# Fitting a nanobody to a charged, helical site on CowN

This site on CowN, the N(2)-fixation sustaining protein of Denitrovibrio acetiphilus, poses a problem of mixed chemistry. Glutamates and lysines share a mostly helical surface with leucines, isoleucines and a tyrosine. A binder has to cover nonpolar surface while leaving nearby charges either paired or exposed to water.

Target sequence: MCNCKKNIKVDESYVSFKDIDCFENACLVIDNLLRILKEPKNTNAYWEKFIEKIPEAYYTRDSKKDPSEALLYLVCSCTSNIMELFEEIDDEEAIDAMSKCEQECC

Starting nanobody (VHH) sequence: EVQLVESGGGVVQPGGSLRLSCAASGFPIRKRVLYWYRQAAGIERELIATIVVGDDTYYVDSVKGRFTISRDNSENTMYLQMNSLRAEDTGLYYCARRDLDTDEISYWGQGTLVTVSS

Predicted starting complex, target first:
Amino acid sequence: MCNCKKNIKVDESYVSFKDIDCFENACLVIDNLLRILKEPKNTNAYWEKFIEKIPEAYYTRDSKKDPSEALLYLVCSCTSNIMELFEEIDDEEAIDAMSKCEQECC
Amino acid sequence: EVQLVESGGGVVQPGGSLRLSCAASGFPIRKRVLYWYRQAAGIERELIATIVVGDDTYYVDSVKGRFTISRDNSENTMYLQMNSLRAEDTGLYYCARRDLDTDEISYWGQGTLVTVSS
């Protein structure tokens, strides 16, 4: 499932004022995902389409270039697919990153 | 329309170098996963290298340390630098792309021949 289970207040649901950085949480998920996907056995057409959607803000690591939060929305809308991949290969660092992002920001 | 055109193949002595090009049209290469395959006589095509968004790369063991993928986004062209060539590197070299509708690697160039002979 790619969406957050929370029906929480929009502007403050996923970002605390000083302790949670949802752009960085999403970047960490993408870091792990791209590391895993560079091995051809782990990728397919779904993931190649996903990679095309990754906003430029990820590559520049500048959250100000993502004012619509497109990176976070991409990650949160695909939570179940991402976690399924991470769990299938049993990558604990990746699983932890997705879990943290989902709990704090989705 | 998606097209891939390889070039740069030739005859080279063992230990020599060649640089292959894969000119792409119909899509921007900077946002796509692209593959290099090779085919020796009597053998099925084998994947030898992959480049993904952000310039991360994958190589099979037989070419690691000798071959390097790169790309020039302004020319929409991928390259394969081949160093320390060996007789077993002889074959047709193809660049390829996955068809995202069918989940098959089905866009291929015509191939460029590399011959490593002593």

Residues are numbered sequentially along each chain, without an antibody numbering scheme. All structures and outcomes here are computed, and none has been confirmed by experiment. Each variant carries mutations in the binder and is compared with the incumbent, the best design so far, from which it is made.

## 1. Arg32Lys and Arg98Thr

What happens when two binder arginines, in CDR1 and CDR3, are replaced?

With Arg32Lys and Arg98Thr, predicted affinity decreases. In the incumbent, Arg32 forms a salt bridge with target Glu52, while Arg98 pairs with target Glu48 and lies against target Asn44 and Ala45. Lysine keeps the charge but offers fewer hydrogen bonds, and threonine gives up both charge and reach. Poorer pairing with the glutamates is a plausible cause, but the variant has no reliable modelled placement, and neither mutation is tested alone. The starting design stays.

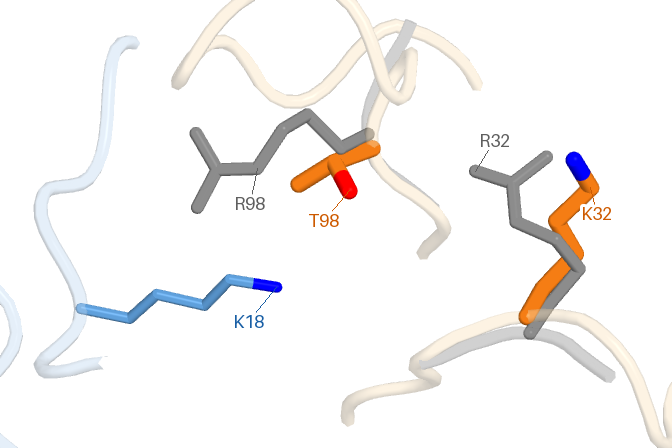
Arg98Thr and Arg32Lys with the old binder laid onto the new pose, showing old side chains in gray, new ones in orange and target Lys18 in blue. Each close-up shows one of several predicted models, with close polar atoms joined by dashes; the text follows the consensus of the predictions, so the two can differ.

## 2. Asp56Gln and Leu100Gln

How does glutamine fare in place of an acid and a hydrophobic residue?

Asp56Gln with Leu100Gln is expected to hurt. Asp56 in CDR2 rests against target Lys38, and Leu100 in CDR3 covers target Ala45, Glu48 and Lys49. Long charged side chains have nonpolar stems, which may suit leucine better than a polar amide. The new complex is too uncertain to check this or to apportion blame, and both mutations are dropped.

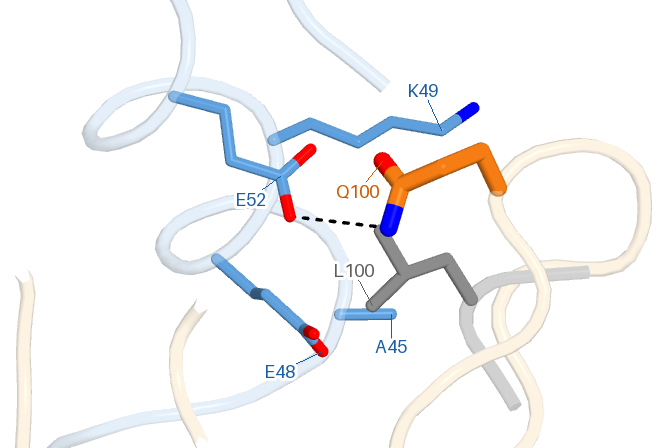
Leu100Gln beside target Ala45, Glu48, Lys49 and Glu52.

## 3. Asp103Val

What follows when a CDR3 aspartate becomes nonpolar?

The predicted effect of Asp103Val is negative. Binder Asp103 touches target Ala45 and hydrogen-bonds to its backbone. A valine side chain cannot make that bond, which probably accounts for the setback, although the variant cannot be placed with confidence. Aspartate is retained.

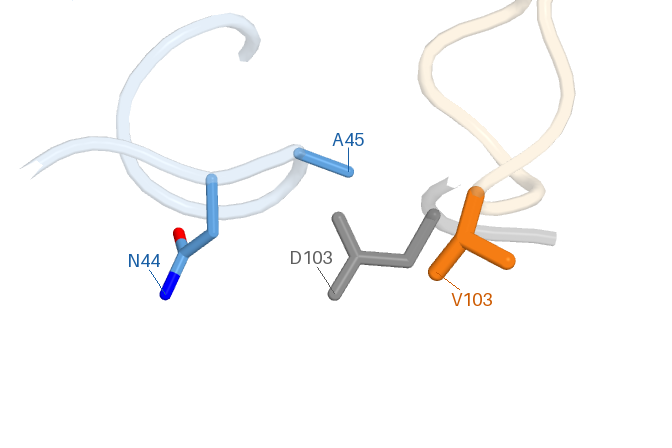
Asp103Val with target Asn44 and Ala45.

## 4. Val33Lys and Tyr35His

What do lysine and histidine do next to a target glutamate?

Val33Lys and Tyr35His together decrease predicted affinity. Both original CDR1 residues meet target Glu48, valine through packing and tyrosine through a hydrogen bond. Lysine looks complementary, but binder Arg98 already pairs with that glutamate, and histidine may be too short to replace tyrosine. These remain guesses, since no dependable pose emerges. The incumbent is unchanged.

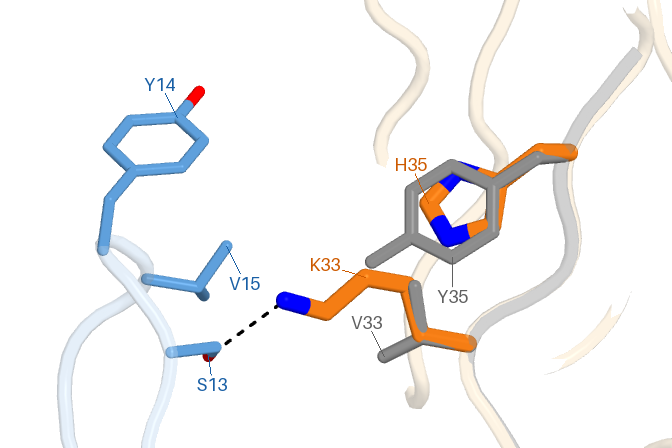
Val33Lys and Tyr35His, with the old binder superimposed on the new pose and target Ser13, Tyr14 and Val15 drawn.

## 5. Tyr58Asp

What comes of trading a CDR2 aromatic ring for a small acid?

Tyr58Asp increases predicted affinity. The tyrosine lies across target Lys38, Glu39 and Pro40, whereas the aspartate only grazes Pro40. Elsewhere, the backbone of binder Val33 gains a hydrogen bond to target Glu48 as binder Tyr35 loses its own. Binder Thr50 meets target Pro40, and binder Val53 leaves target Tyr59.

These contacts do not clearly explain the gain, though a negative charge near target Lys38 may contribute. This variant becomes the incumbent.

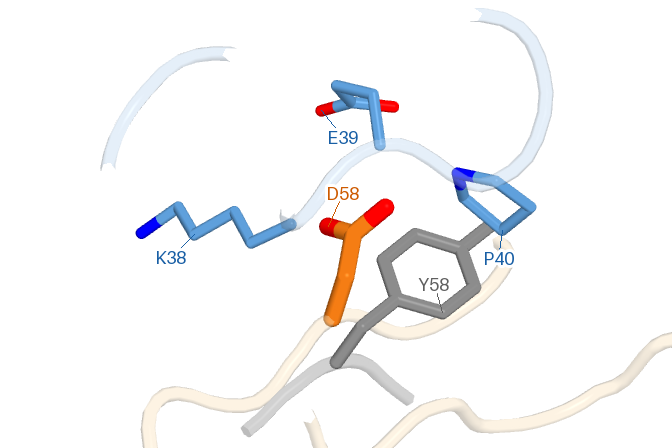
Tyr58Asp alongside target Lys38, Glu39 and Pro40.

## 6. Arg32Tyr and Asp103Phe

How does the design respond when two charged residues turn aromatic?

Arg32Tyr plus Asp103Phe has a negative predicted effect. The binder adopts a different pose, giving up the Arg32 salt bridge to target Glu52 and the Asp103 bond to target Ala45. Its Tyr32 just brushes target Pro40, while its Phe103 settles among target Leu34, Leu37, Lys38 and Ile51. That largely nonpolar patch suits a phenyl ring, but apparently does not repay the loss of the original arrangement. Neither mutation is kept.

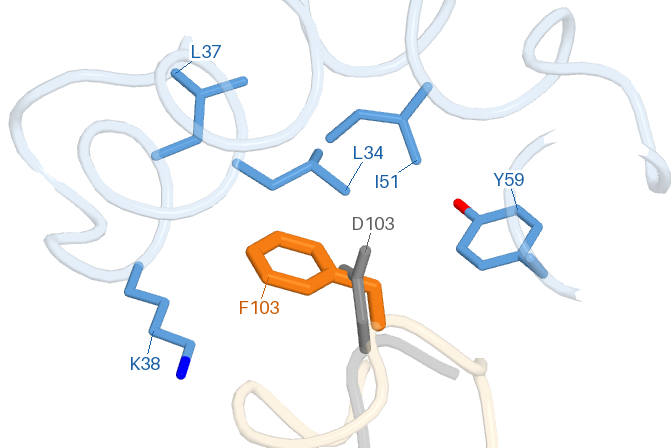
Asp103Phe, with the old binder overlaid on the new pose, near target Leu34, Leu37, Lys38, Ile51 and Tyr59.

## 7. Tyr35Leu and Val52Glu

What if CDR1 gains a leucine while CDR2 gains an acid near a target lysine?

Predicted affinity decreases sharply with Tyr35Leu and Val52Glu. In the incumbent, Tyr35 makes only glancing contact with target Thr43, and Val52 leans on target Lys38. That lysine has hydrophobic neighbors, so a glutamate here might shed water without finding a good partner. Losing the tyrosine may also matter, and the variant has no trustworthy pose to settle the question. Both mutations are discarded.

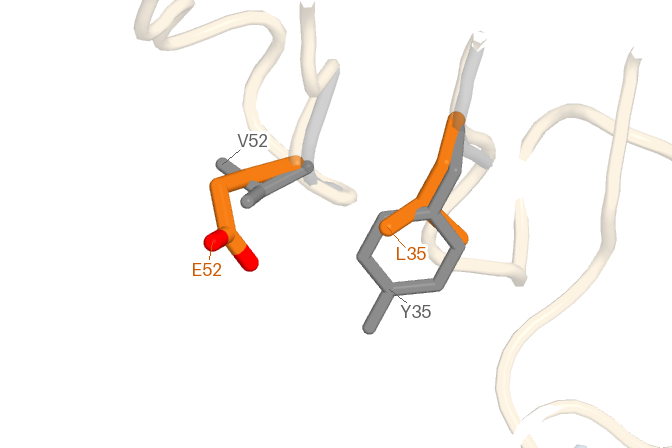
Val52Glu and Tyr35Leu, with the old binder laid onto the new pose and no target residue near enough to draw.

## 8. Lys31Arg and Val52Ile

What is the effect of two conservative substitutions in CDR1 and CDR2?

Lys31Arg with Val52Ile is expected to help greatly. Binder Lys31 scarcely reaches target Glu52. Arginine, with its broad guanidinium group, packs against target Glu52 and Tyr59, hydrogen-bonds to the backbone of target Ile54 and forms a salt bridge with target Glu56. Binder Ile52, one carbon larger than valine, keeps the contact with target Lys38 and adds target Leu37 and Ile51.

Binder Arg30 also pairs with target Glu56, and the contacts that binder Tyr35 and Val53 lost in variant 5 return. The Val33 and Thr50 contacts gained then disappear, as does Val53 packing against target Ile51. Better charge pairing and fuller nonpolar coverage may both contribute, and the two mutations go forward together.

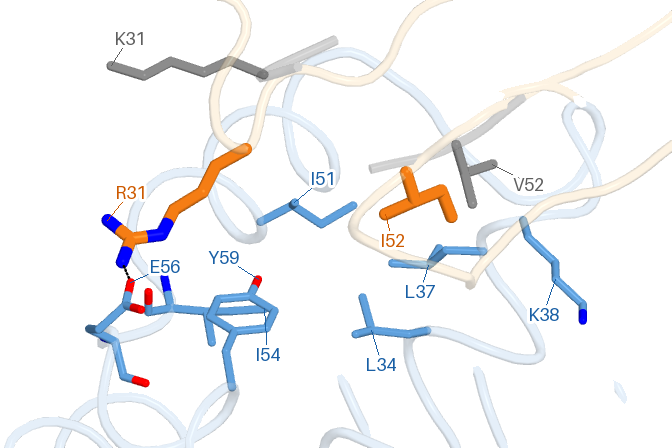
Lys31Arg and Val52Ile among target Leu34, Leu37, Lys38, Ile51, Ile54, Glu56 and Tyr59.

## 9. Arg30Met and Asp103Ser

What happens when CDR1 and CDR3 each exchange a charge for a neutral group?

For Arg30Met and Asp103Ser, the predicted effect is strongly negative. Methionine cannot reproduce the salt bridge from binder Arg30 to target Glu56, and the shorter serine may miss the backbone of target Ala45. Two polar anchors may thus fail at once, though the binder's position is too uncertain to show it. The incumbent stands.

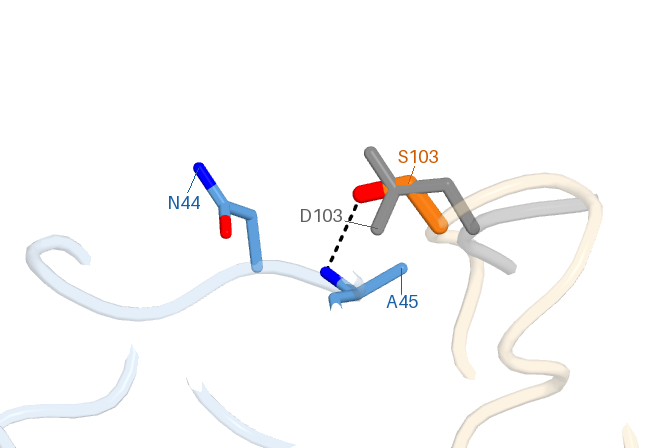
Asp103Ser next to target Asn44 and Ala45.

## 10. Arg32His and Asp58Gly

How do smaller residues fare at binder positions 32 and 58?

Arg32His and Asp58Gly bring a large decrease in predicted affinity. The salt bridge from position 32 to target Glu52 and the packing that position 58 now makes against target Lys38 both dwindle to faint contact. Binder Arg30 and Arg31 lose their salt bridges to target Glu56, and Arg31 its bond to target Ile54. New CDR2 contacts with target Leu34, Ile51 and Tyr59 seem unable to offset the weakened polar network. The pair is rejected.

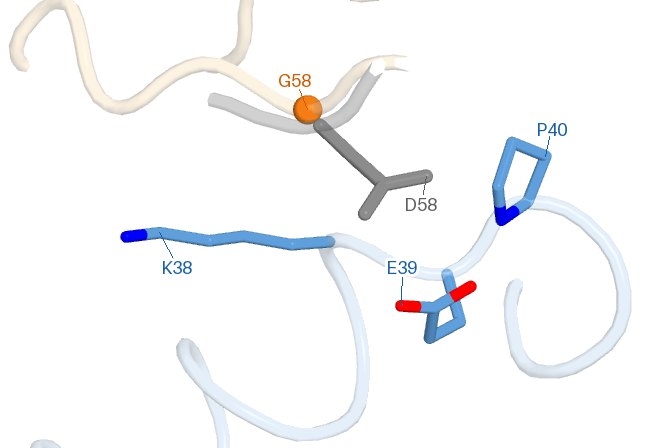
Asp58Gly with target Lys38, Glu39 and Pro40.

## 11. Val33Arg

What does another arginine in CDR1 do?

Val33Arg is expected to hurt. Where valine simply rests against target Glu48, arginine adds a salt bridge to it, contact with target Thr43 and a hydrogen bond to the backbone of target Leu37. Binder Thr50, Ile52 and Asp56 gain contacts too. However, Ile52 lets go of target Leu37 and Lys38, and binder Leu100 leaves target Glu48.

The contacts alone do not explain the outcome. Burying a long cation near binder Arg98 may be costly, which would also fit the variant containing Val33Lys. Valine stays.

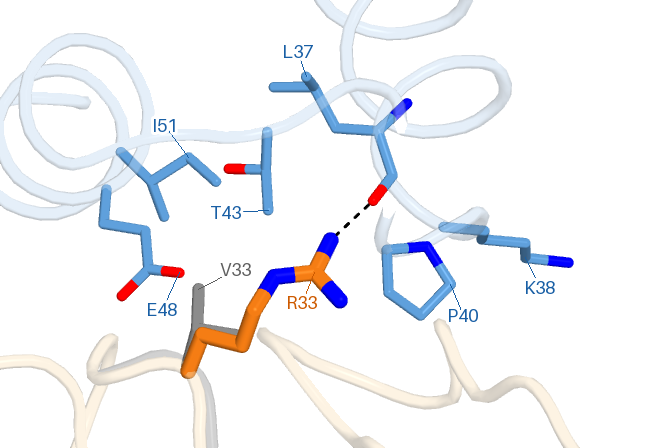
Val33Arg amid target Leu37, Lys38, Pro40, Thr43, Glu48 and Ile51.

## 12. Val53Pro and Asp56Leu

What results from putting proline and leucine into CDR2?

Val53Pro and Asp56Leu increase predicted affinity by a wide margin. Proline keeps valine's contact with target Tyr59 and adds target Ile51. Leucine lies against target Leu34 and Lys38, where aspartate hardly reached Leu34. Binder Ile52 shifts from target Leu37 and Ile51 to Leu34, binder Thr50 regains target Pro40, and the backbone of binder Thr57 hydrogen-bonds to target Lys38.

Leucine plausibly suits this nonpolar patch, and proline may steady the loop, but their shares cannot be separated. Both enter the incumbent.

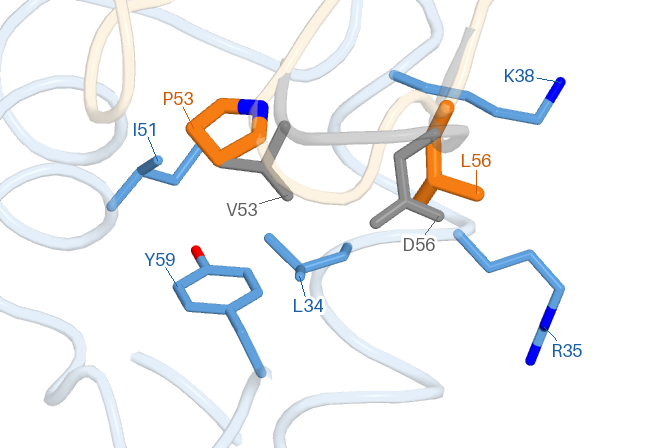
Val53Pro and Asp56Leu beside target Leu34, Arg35, Lys38, Ile51 and Tyr59.

## 13. Thr57Asp

How does an extra acid in CDR2 affect the design?

Thr57Asp leaves predicted affinity about the same. Either residue bonds to target Lys38 through its own backbone, which may be why the side chain matters little. Neighboring binder Asp58 loses the salt bridge to target Lys38 and the contact with target Pro40 that it has in the incumbent, without evident net cost. Threonine is retained.

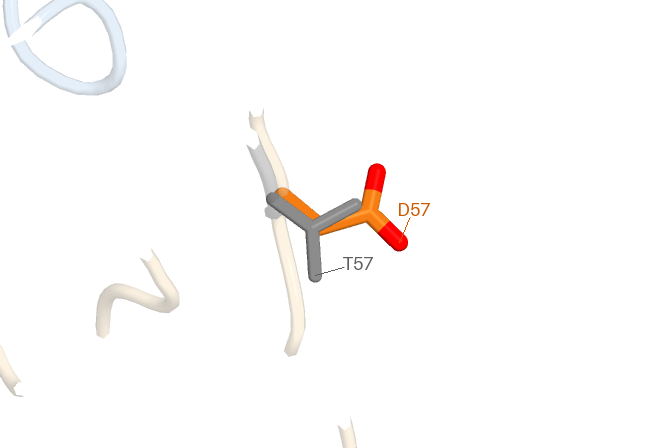
Thr57Asp, with no target residue close enough to be drawn.

## 14. Tyr35Lys

What if a positive charge replaces a neutral partner of target Glu48?

The predicted effect of Tyr35Lys is negative. Tyrosine hydrogen-bonds to target Glu48, but lysine forms no salt bridge there and merely skims target Pro40. Binder Arg31 gains contact with target Tyr59, while binder Thr50 leaves target Pro40 and binder Asp58 loses its salt bridge to target Lys38. A rigid ring probably fills this space better than a flexible cation. The mutation is not kept.

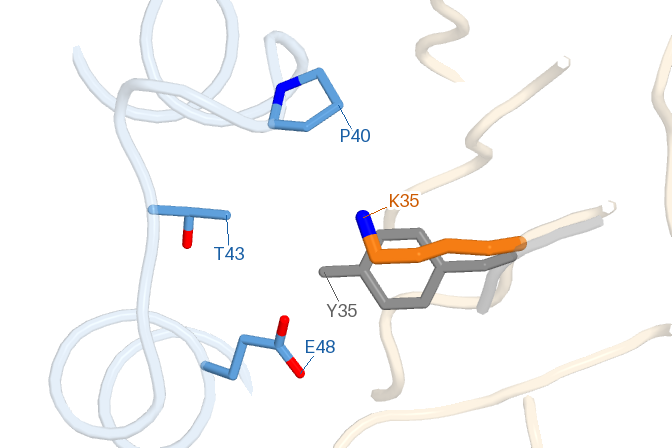
Tyr35Lys near target Pro40, Thr43 and Glu48.

## What this target wants from a binder

The best design is variant 12, which carries Lys31Arg, Val52Ile, Val53Pro, Asp56Leu and Tyr58Asp. Its predicted affinity is far above that of the start, and its interface is modelled with confidence.

Final sequence: EVQLVESGGGVVQPGGSLRLSCAASGFPIRRRVLYWYRQAAGIERELIATIIPGDLTDYVDSVKGRFTISRDNSENTMYLQMNSLRAEDTGLYYCARRDLDTDEISYWGQGTLVTVSS

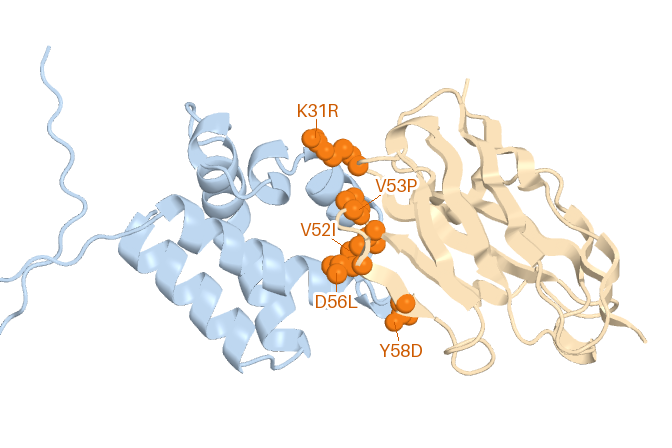
The whole final complex, with the target pale blue, the binder pale orange and side chains that differ from the start as orange spheres.

The predictions favor arginine at binder positions 31 and 98, paired with target Glu56 and Glu48 respectively. Around target Glu48 and Ala45, they favor a binder with compact Val33, nonpolar Leu100 and hydrogen-bonding Tyr35 and Asp103. In CDR2, they favor nonpolar Ile52, Pro53 and Leu56 over target Leu34, Lys38, Ile51 and Tyr59. Binder Asp58 and the Thr57 backbone supply polar partners for that lysine, while Thr50 and framework Leu47 cover target Pro40.

The predictions argue against long cations at binder positions 33 and 35, despite the nearby glutamate, and against a nonpolar residue at 103. More tentatively, because the evidence comes from paired mutations, they disfavor an acid at 52, a polar residue at 100, and replacing Arg30, Arg32 or Arg98, although the first two arginines are not among the final contacts.